**Notebook: redesigning a minibinder for a plant dynein light chain**

The target is a dynein light chain from Mesangiospermae, possibly one domain of the full protein.

Target sequence: MLEGKAVVGETDMLEAMQRHALRLAGEALDLFDVTQSTDVAHFIKKEFDRSYGGGWQCIVGTDFGSFVTHQCGCFIYFGIGSLAILLFRGNTKS

Starting binder sequence: QKYFKFKGGFLPVPPYPDYHASFVEAKFSEESLEKNFKEFEKLEKIILEIDKELKKQGFHIDGIVFLNDSIILLYTNSDGESPYYEFRFKELQ

Modelled complex:
């Protein structure tokens, strides 16, 4: 599956959470085509919200820039196939 | 290689040990970068007004994403709601 072909660019996640993100990306690409980046992002975000609590954001695309703030241990940026994936948890604490 | 960089005044880098900021630079052509900067300037005032309203509703801006033809603002509140708002450059005609 495609999860074994992912390249992690930057992360502060624990290894198990990284593997979960990469696995979900591979599963999303089994369900959707690479041109369906919104569907891929939604799939990953929903599963992370369910698994780790709300506030996750996922951006999938071939060419984008970003500046984000995130909770510690809750950030990963990686590539899989032709896609770059940004996944992080925003400010859920007041 | 060219980069689209936003050094905005409205997305704070949190000083707390529980939060970090990360930056992902886009690779745009020089022509696309100049276009995106001009379109972003038209959007900035509208974005700041919307940001003020969302903050009154308890949302915190988490980030901004720069795409070839749009900008996405990412928000979260304490309940874990995480909406996003896309502003397409064409809508500024």
């Amino acid at each position: 599956m495609l999860e074994g072909k992912a390249v992690v660019g930057e992360t502060d996640m624990l290894e198990a959470m990284q593997r979960h993100a990469l696995r979900l990306a591979g599963e999303a690409l089994d369900l959707f085509d690479v041109t369906q980046s919104t569907d891929v992002a939604h799939f990953i975000k929903k599963e992370f919200d369910r698994s780790y609590g709300g506030g996750w954001q996922c951006i999938v695309g071939t060419d984008f820039g970003s500046f984000v703030t995130h909770q510690c241990g809750c950030f990963i940026y990686f590539g899989i196939g032709s896609l770059a994936i940004l996944l992080f948890r925003g400010n859920t604490k007041s | 290689q060219k980069y689209f960089k936003f050094k905005g005044g409205f997305l704070p880098v949190p000083p707390y040990p529980d939060y970090h900021a990360s930056f992902v630079e886009a690779k745009f052509s020089e022509e696309s970068l100049e276009k995106n900067f001009k379109e972003f300037e038209k959007l900035e005032k509208i974005i700041l007004e919307i940001d003020k309203e969302l903050k009154k509703q308890g949302f915190h801006i988490d980030g901004i994403v720069f795409l070839n033809d749009s900008i996405i603002l990412l928000y979260t509140n304490s309940d874990g709601e995480s909406p996003y708002y896309e502003f397409r450059f064409k809508e500024l005609q």

Every structure here is a computed model, and every statement about binding is a prediction drawn from such models, not a measurement.

Trial 1. The replacement is Ile64Val, in the binder's fourth strand. It is predicted to bind about as well as the parent, the best design so far, which stays unchanged. Ile64 pairs backbone to backbone with target Phe67, and Val64 keeps that pairing. The two side chains are both nonpolar and differ little in size, which probably explains the small effect.

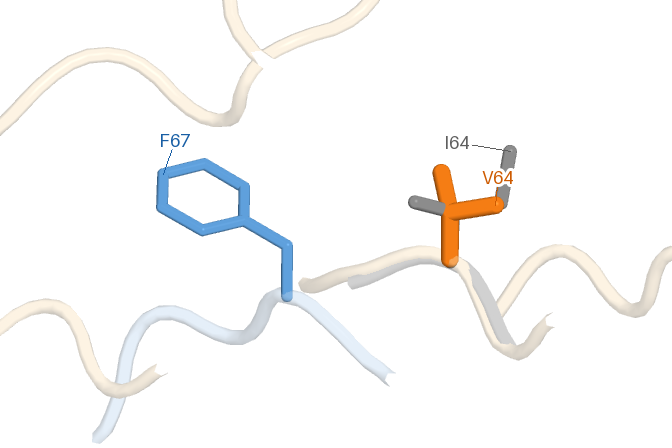
Ile64Val beside target Phe67, with the old side chain in gray, the new one in orange and the target in blue. These views use one predicted model apiece and draw its polar contacts as dashes; only those that persist from model to model count as bonds in the text.

Trial 2. Two neighbours in the third strand change together: His20Gly and Ala21Ile. Predicted binding is essentially unchanged, and the parent stays. The His20 side chain lies against target His70 and Cys72; Gly20 gives up those contacts but keeps the backbone pairing with His70. At the next position, Ala21 touches target Phe67, whereas Ile21 rests on Thr69. A loss at one site may offset a gain at the other, but the pair cannot show this.

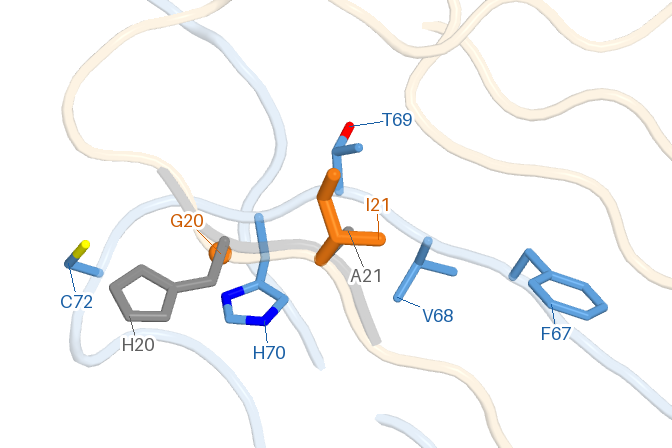
His20Gly and Ala21Ile, with target residues Phe67, Val68, Thr69, His70 and Cys72.

Trial 3. Phe66Tyr, in the fourth strand, is predicted to leave binding about the same, so it is not carried forward. Both side chains lie against target Gly65, and both residues hold the backbone pairing there. The added hydroxyl finds no recorded partner on the target, which fits a neutral result. Elsewhere, binder Thr76 loses its contacts with target Gly90, Asn91 and Thr92.

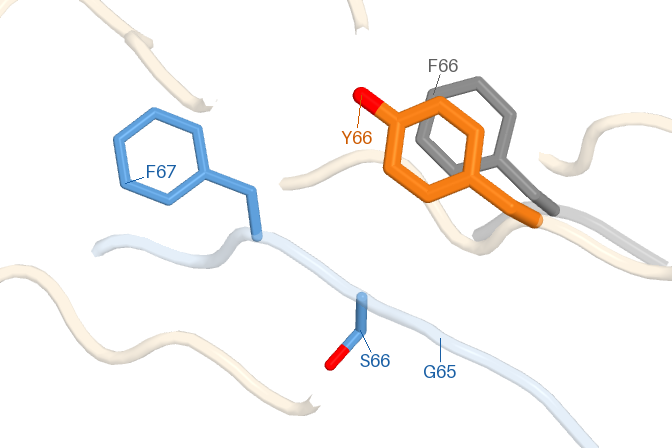
Phe66Tyr, with target residues Gly65, Ser66 and Phe67.

Trial 4. Asp18Trp, in a binder loop, makes no real difference to predicted binding; the parent remains. Asp18 meets the target through backbone pairing with Cys72. Trp18 keeps that and lays its large side chain against target Lys93. The new contact may be offset by the loss of one between binder Asp62 and target Phe88.

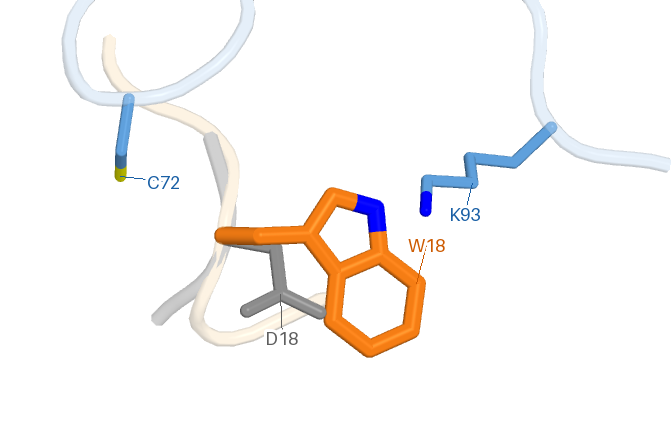
Asp18Trp, with target residues Cys72 and Lys93.

Trial 5. Asp18Glu is combined with Val65Thr, in the fourth strand. The double replacement is predicted to bind about the same, and the parent is kept. Glu18 preserves the charge and the backbone pairing with target Cys72. Val65 sits against target Ile59 and Phe64; Thr65 leaves Ile59, stays on Phe64, and adds contact and a hydrogen bond with Ser66. Swapping some nonpolar contact for a polar one may come out even, though the two edits are not separated.

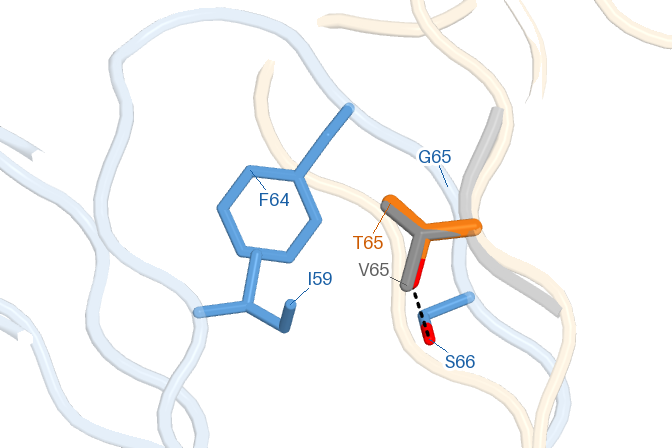
Val65Thr, with target residues Ile59, Phe64, Gly65 and Ser66.

Trial 6. Phe66Met returns to the fourth strand and is predicted to match the parent, which stays in place. Met66 retains the backbone pairing with target Gly65 but loses the side-chain contact that Phe66 makes there. As with Tyr66, the backbone link survives, so the identity of this side chain seems to matter little.

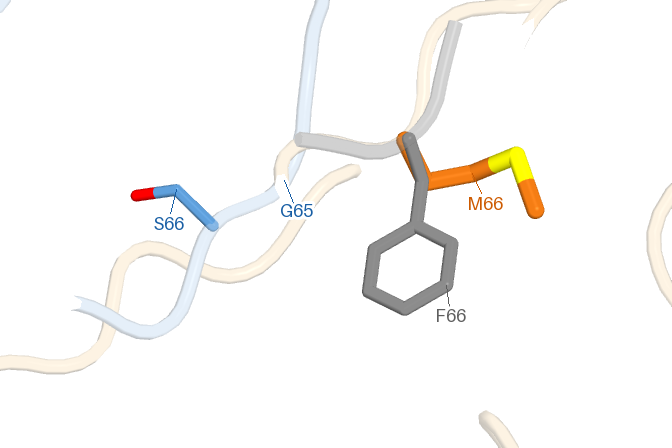
Phe66Met, with target residues Gly65 and Ser66.

Trial 7. Leu11Ile, in the second strand, is paired with Asp18Glu. Predicted binding is again level with the parent, and neither edit is kept. Leu11 touches target Phe67; Ile11 touches both Phe67 and Thr69. Glu18, however, loses the steady backbone pairing with Cys72 that Asp18 makes. The gain and the loss may cancel, but the trial cannot apportion them.

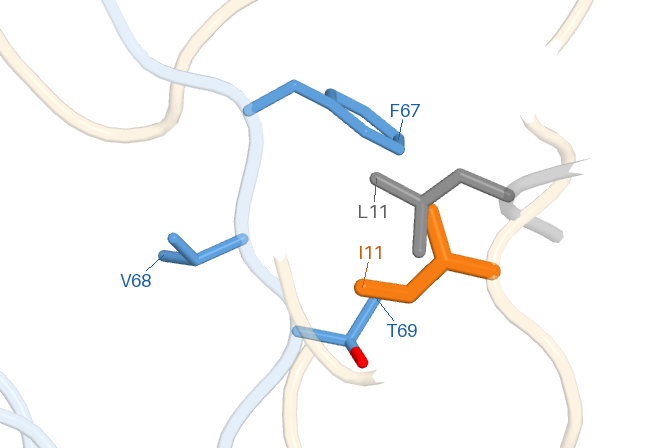
Leu11Ile, with target residues Phe67, Val68 and Thr69.

Trial 8. Gly80Tyr, in a loop, is predicted to bind about the same, so the parent stands. Gly80 pairs backbone to backbone with target Gly55. Tyr80 gives up that pairing and instead covers target Gly54, Gly55 and Thr92 with its ring. The broad new contact probably makes up for the lost hydrogen bonding.

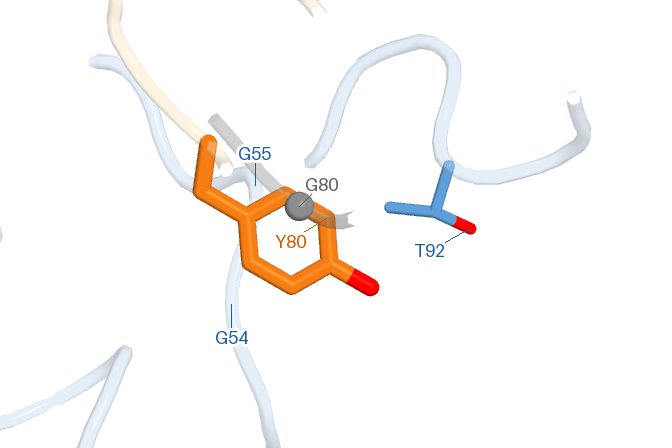
Gly80Tyr, with target residues Gly54, Gly55 and Thr92.

Trial 9. Val65Met is predicted to bind worse, and the parent is retained. Met65 still reaches target Ile59 and Phe64, and adds Ser66. Yet nearby binder residues lose ground: Asp62 leaves Phe88, Leu74 leaves Ile59, and Ser82 leaves Gly55. The longer side chain may crowd this spot and disturb its neighbours.

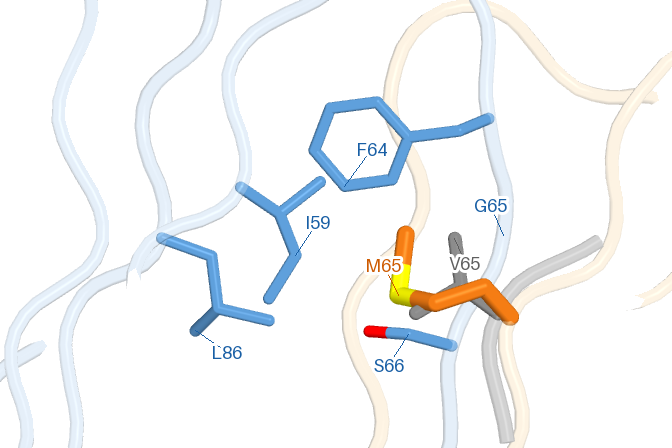
Val65Met, with target residues Ile59, Phe64, Gly65, Ser66 and Leu86.

Trial 10. Val65Ala, at the same position, is predicted to bind about as well as the parent, which does not change. Ala65 is left with only slight contact with target Ile59, Gly65 and Ser66, and loses Phe64. Cutting the side chain back appears tolerable, perhaps because a small residue does not push on its surroundings.

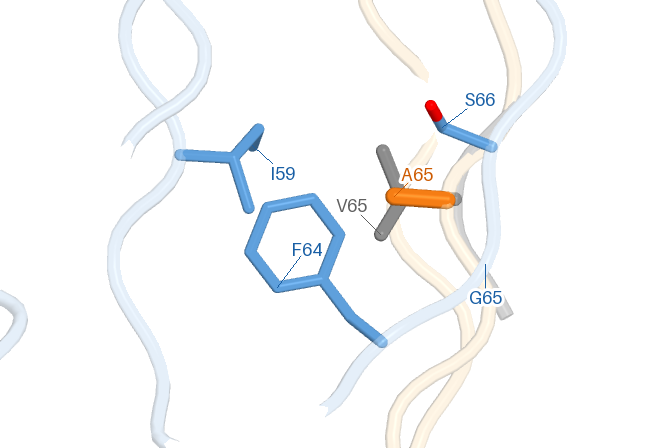
Val65Ala, with target residues Ile59, Phe64, Gly65 and Ser66.

Trial 11. Asp62Lys, in the fourth strand, is predicted to bind far worse, and the parent is kept. Asp62 pairs through its backbone with target Thr69, uses its side chain to hydrogen-bond the backbone of Asn91, and lies against Phe88 and Gly90. With Lys62 the model no longer settles on a reliable placement, so there are no new contacts to compare. Reversing the charge and lengthening the side chain at such a well-connected site is the likely cause.

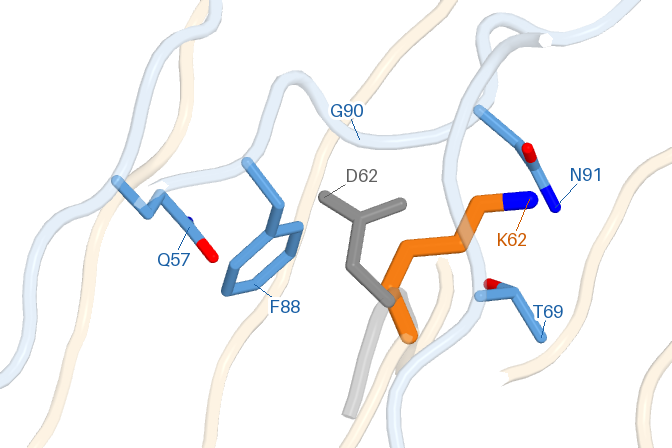
Asp62Lys, with target residues Gln57, Thr69, Phe88, Gly90 and Asn91.

Trial 12. Ser22Lys, in the third strand, is predicted to bind better and becomes the new parent. The Ser22 side chain hydrogen-bonds target His70 and touches Phe75. Lys22 exchanges that hydrogen bond for a salt bridge with target Glu10, while its side chain also lies against His70 and Phe75. The backbone pairing with Val68 is unchanged. The attraction between opposite charges is the likeliest source of the gain.

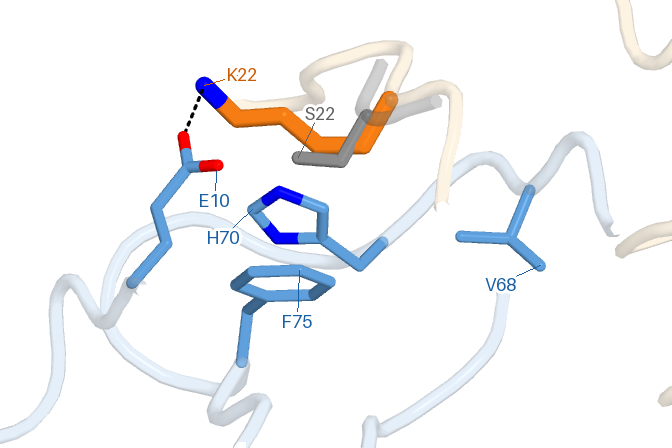
Ser22Lys, with target residues Glu10, Val68, His70 and Phe75.

Trial 13. Asp62Gln, tried on the Lys22 parent, is predicted to weaken binding and is dropped. In this parent the Asp62 side chain hydrogen-bonds both target Gln57 and the backbone of Asn91. Gln62 keeps the Asn91 bond and the backbone pairing with Thr69, but loses the bond to Gln57 and the contact with Phe88. Similar polarity is apparently not enough to replace the shorter, charged side chain.

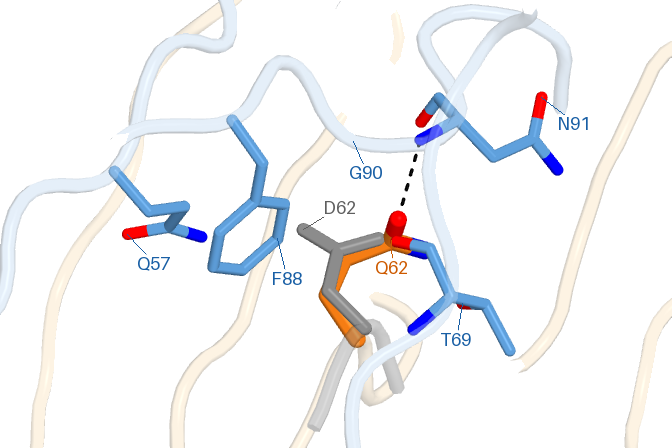
Asp62Gln, with target residues Gln57, Thr69, Phe88, Gly90 and Asn91.

Trial 14. Lys27Asn, in a loop, is predicted to strengthen binding and is carried forward in a new parent. Lys27 rests against target Asp63 without a recorded salt bridge. Asn27 keeps that contact, and its side chain adds a hydrogen bond to the backbone of target Thr62. Binder Asn68 loses a hydrogen bond to Asp63, so the gain is not free; the new bond at position 27 probably outweighs it.

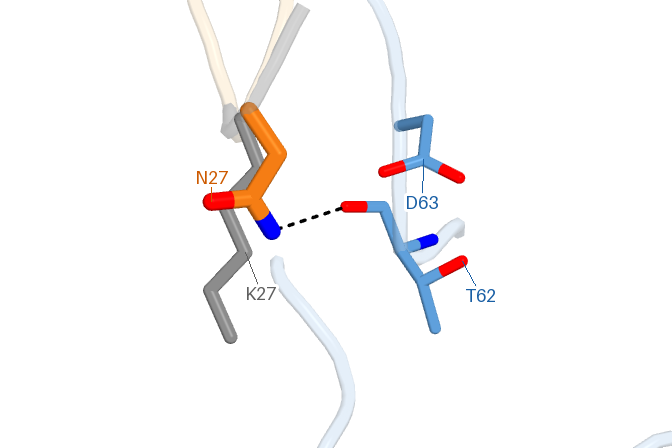
Lys27Asn, with target residues Thr62 and Asp63.

Trial 15. Phe28Ser and Gly80Asn, both in loops, are made together. The double replacement is predicted to bind far worse, and the parent holds. Phe28 covers target Phe64 and Gly65; Ser28 offers only a side-chain hydrogen bond to the backbone of Phe64. Asn80 touches Gly54 but loses Gly80's backbone pairing with Gly55. Losing a large nonpolar ring may account for much of the damage, though the edits are not isolated.

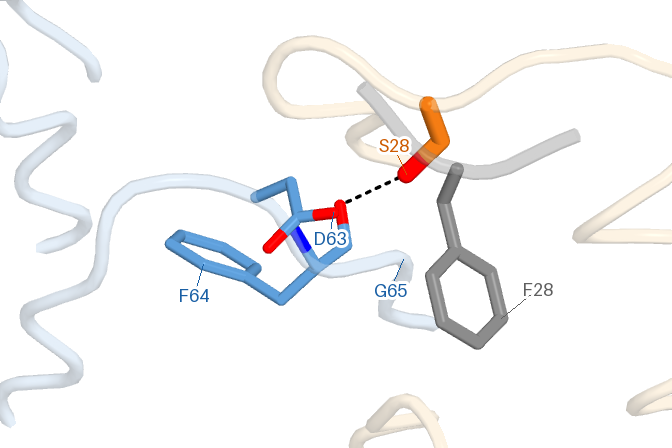
Phe28Ser, with target residues Asp63, Phe64 and Gly65.

Trial 16. Val13Pro and Pro14Tyr, adjacent in a loop, are predicted together to leave binding about the same, and the parent is unchanged. Val13 touches target Phe67 and Pro14 touches Thr69, whereas neither Pro13 nor Tyr14 keeps a steady contact. These two loop contacts therefore seem to contribute little as a pair.

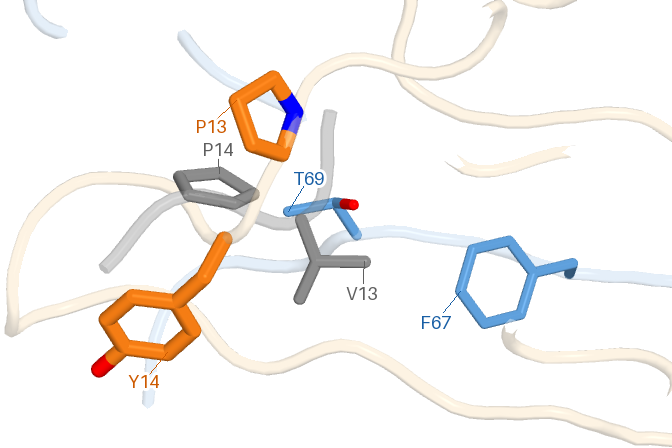
Val13Pro and Pro14Tyr, with target residues Phe67 and Thr69.

Trial 17. Ser82Thr, in a loop, is also predicted to bind on a par with the parent, which stays. Both side chains hydrogen-bond target Lys45 and touch Gly55. Thr82 loses the bond that Ser82 makes to the backbone of Trp56 but gains contact with Gln57. A similar hydroxyl side chain with one extra methyl gives a roughly even exchange.

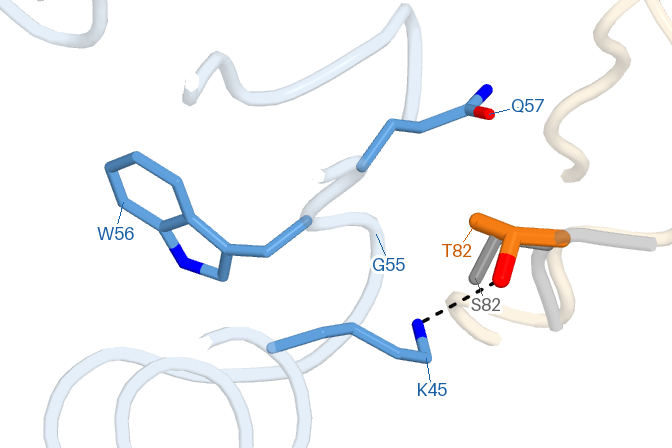
Ser82Thr, with target residues Lys45, Gly55, Trp56 and Gln57.

Trial 18. His20Ser and Glu25Arg, both in the third strand, are made together. The pair is predicted to bind better, and both edits enter the new parent. Ser20 keeps the backbone pairing and contact with target His70 but loses Cys72. Arg25 keeps the backbone hydrogen bond to Tyr77 that Glu25 makes, with no side-chain contact recorded. Binder Tyr16 and Tyr19 both gain contact with target Lys93, but the contacts do not clearly explain the improvement or divide it between the edits.

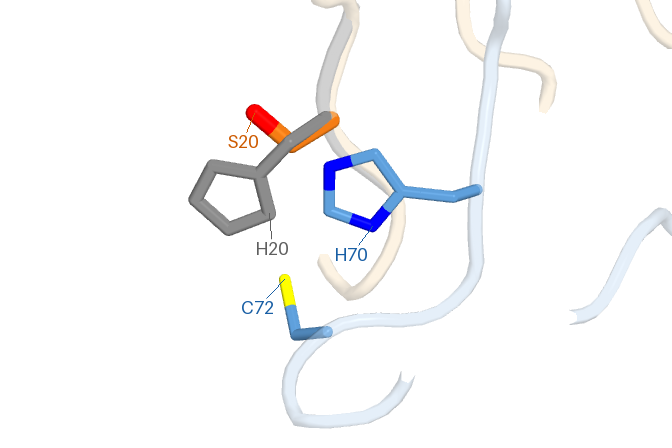
His20Ser, with target residues His70 and Cys72.

Trial 19. Phe28Arg is predicted to bind worse, so the parent from trial 18 remains. Arg28 still touches target Phe64 and reaches Asp63, but loses Gly65, and no salt bridge with Asp63 appears. Binder Arg25 and Ile64 also lose backbone hydrogen bonds to Tyr77 and Ser66. A charged side chain seems a poor substitute for the nonpolar ring here.

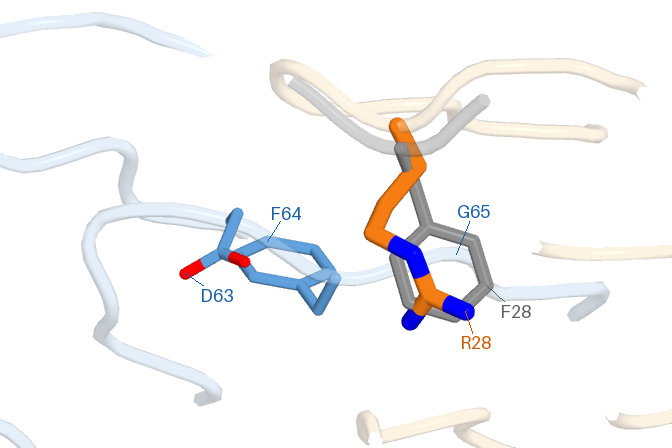
Phe28Arg, with target residues Asp63, Phe64 and Gly65.

The overall best is the design from trial 18, carrying His20Ser, Ser22Lys, Glu25Arg and Lys27Asn. It is predicted to bind far better than the starting binder.

Final binder sequence: QKYFKFKGGFLPVPPYPDYSAKFVRANFSEESLEKNFKEFEKLEKIILEIDKELKKQGFHIDGIVFLNDSIILLYTNSDGESPYYEFRFKELQ

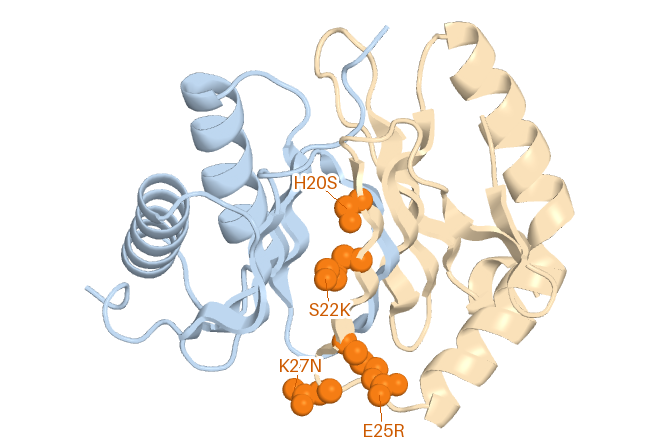
The whole final complex, with the target in pale blue, the binder in pale orange and the side chains that differ from the start as orange spheres.

What this target wants from a binder, as far as these predictions go, is a strand framework whose backbone pairs with the target's own strands, plus a few well-matched side chains. The predictions most clearly favor keeping Asp62: Lys is far worse and Gln is worse. A short, negatively charged side chain suits the site beside target Gln57 and Asn91.

At position 22, a positive side chain that can reach target Glu10 is favored over Ser. At position 27, Asn is favored over Lys, with a side chain that can hydrogen-bond the backbone of Thr62. Position 28 appears to want a large nonpolar ring against Phe64 and Gly65: Arg is worse, and Ser is far worse in a pair with Gly80Asn. Position 65 accepts Val or Ala, and Thr in a pair, but the longer Met is disfavored.

Other positions look forgiving. Val at 64, Tyr or Met at 66, Trp at 18, Tyr at 80 and Thr at 82 all leave predicted binding about level, so changes there offer little. His20 seems dispensable, since Gly and Ser are each tolerated within a pair, but whether Ser20 or Arg25 brings the later gain remains open. The main things to avoid are a positive charge at 62, polar or charged substitutes for Phe28, and extra length at 65.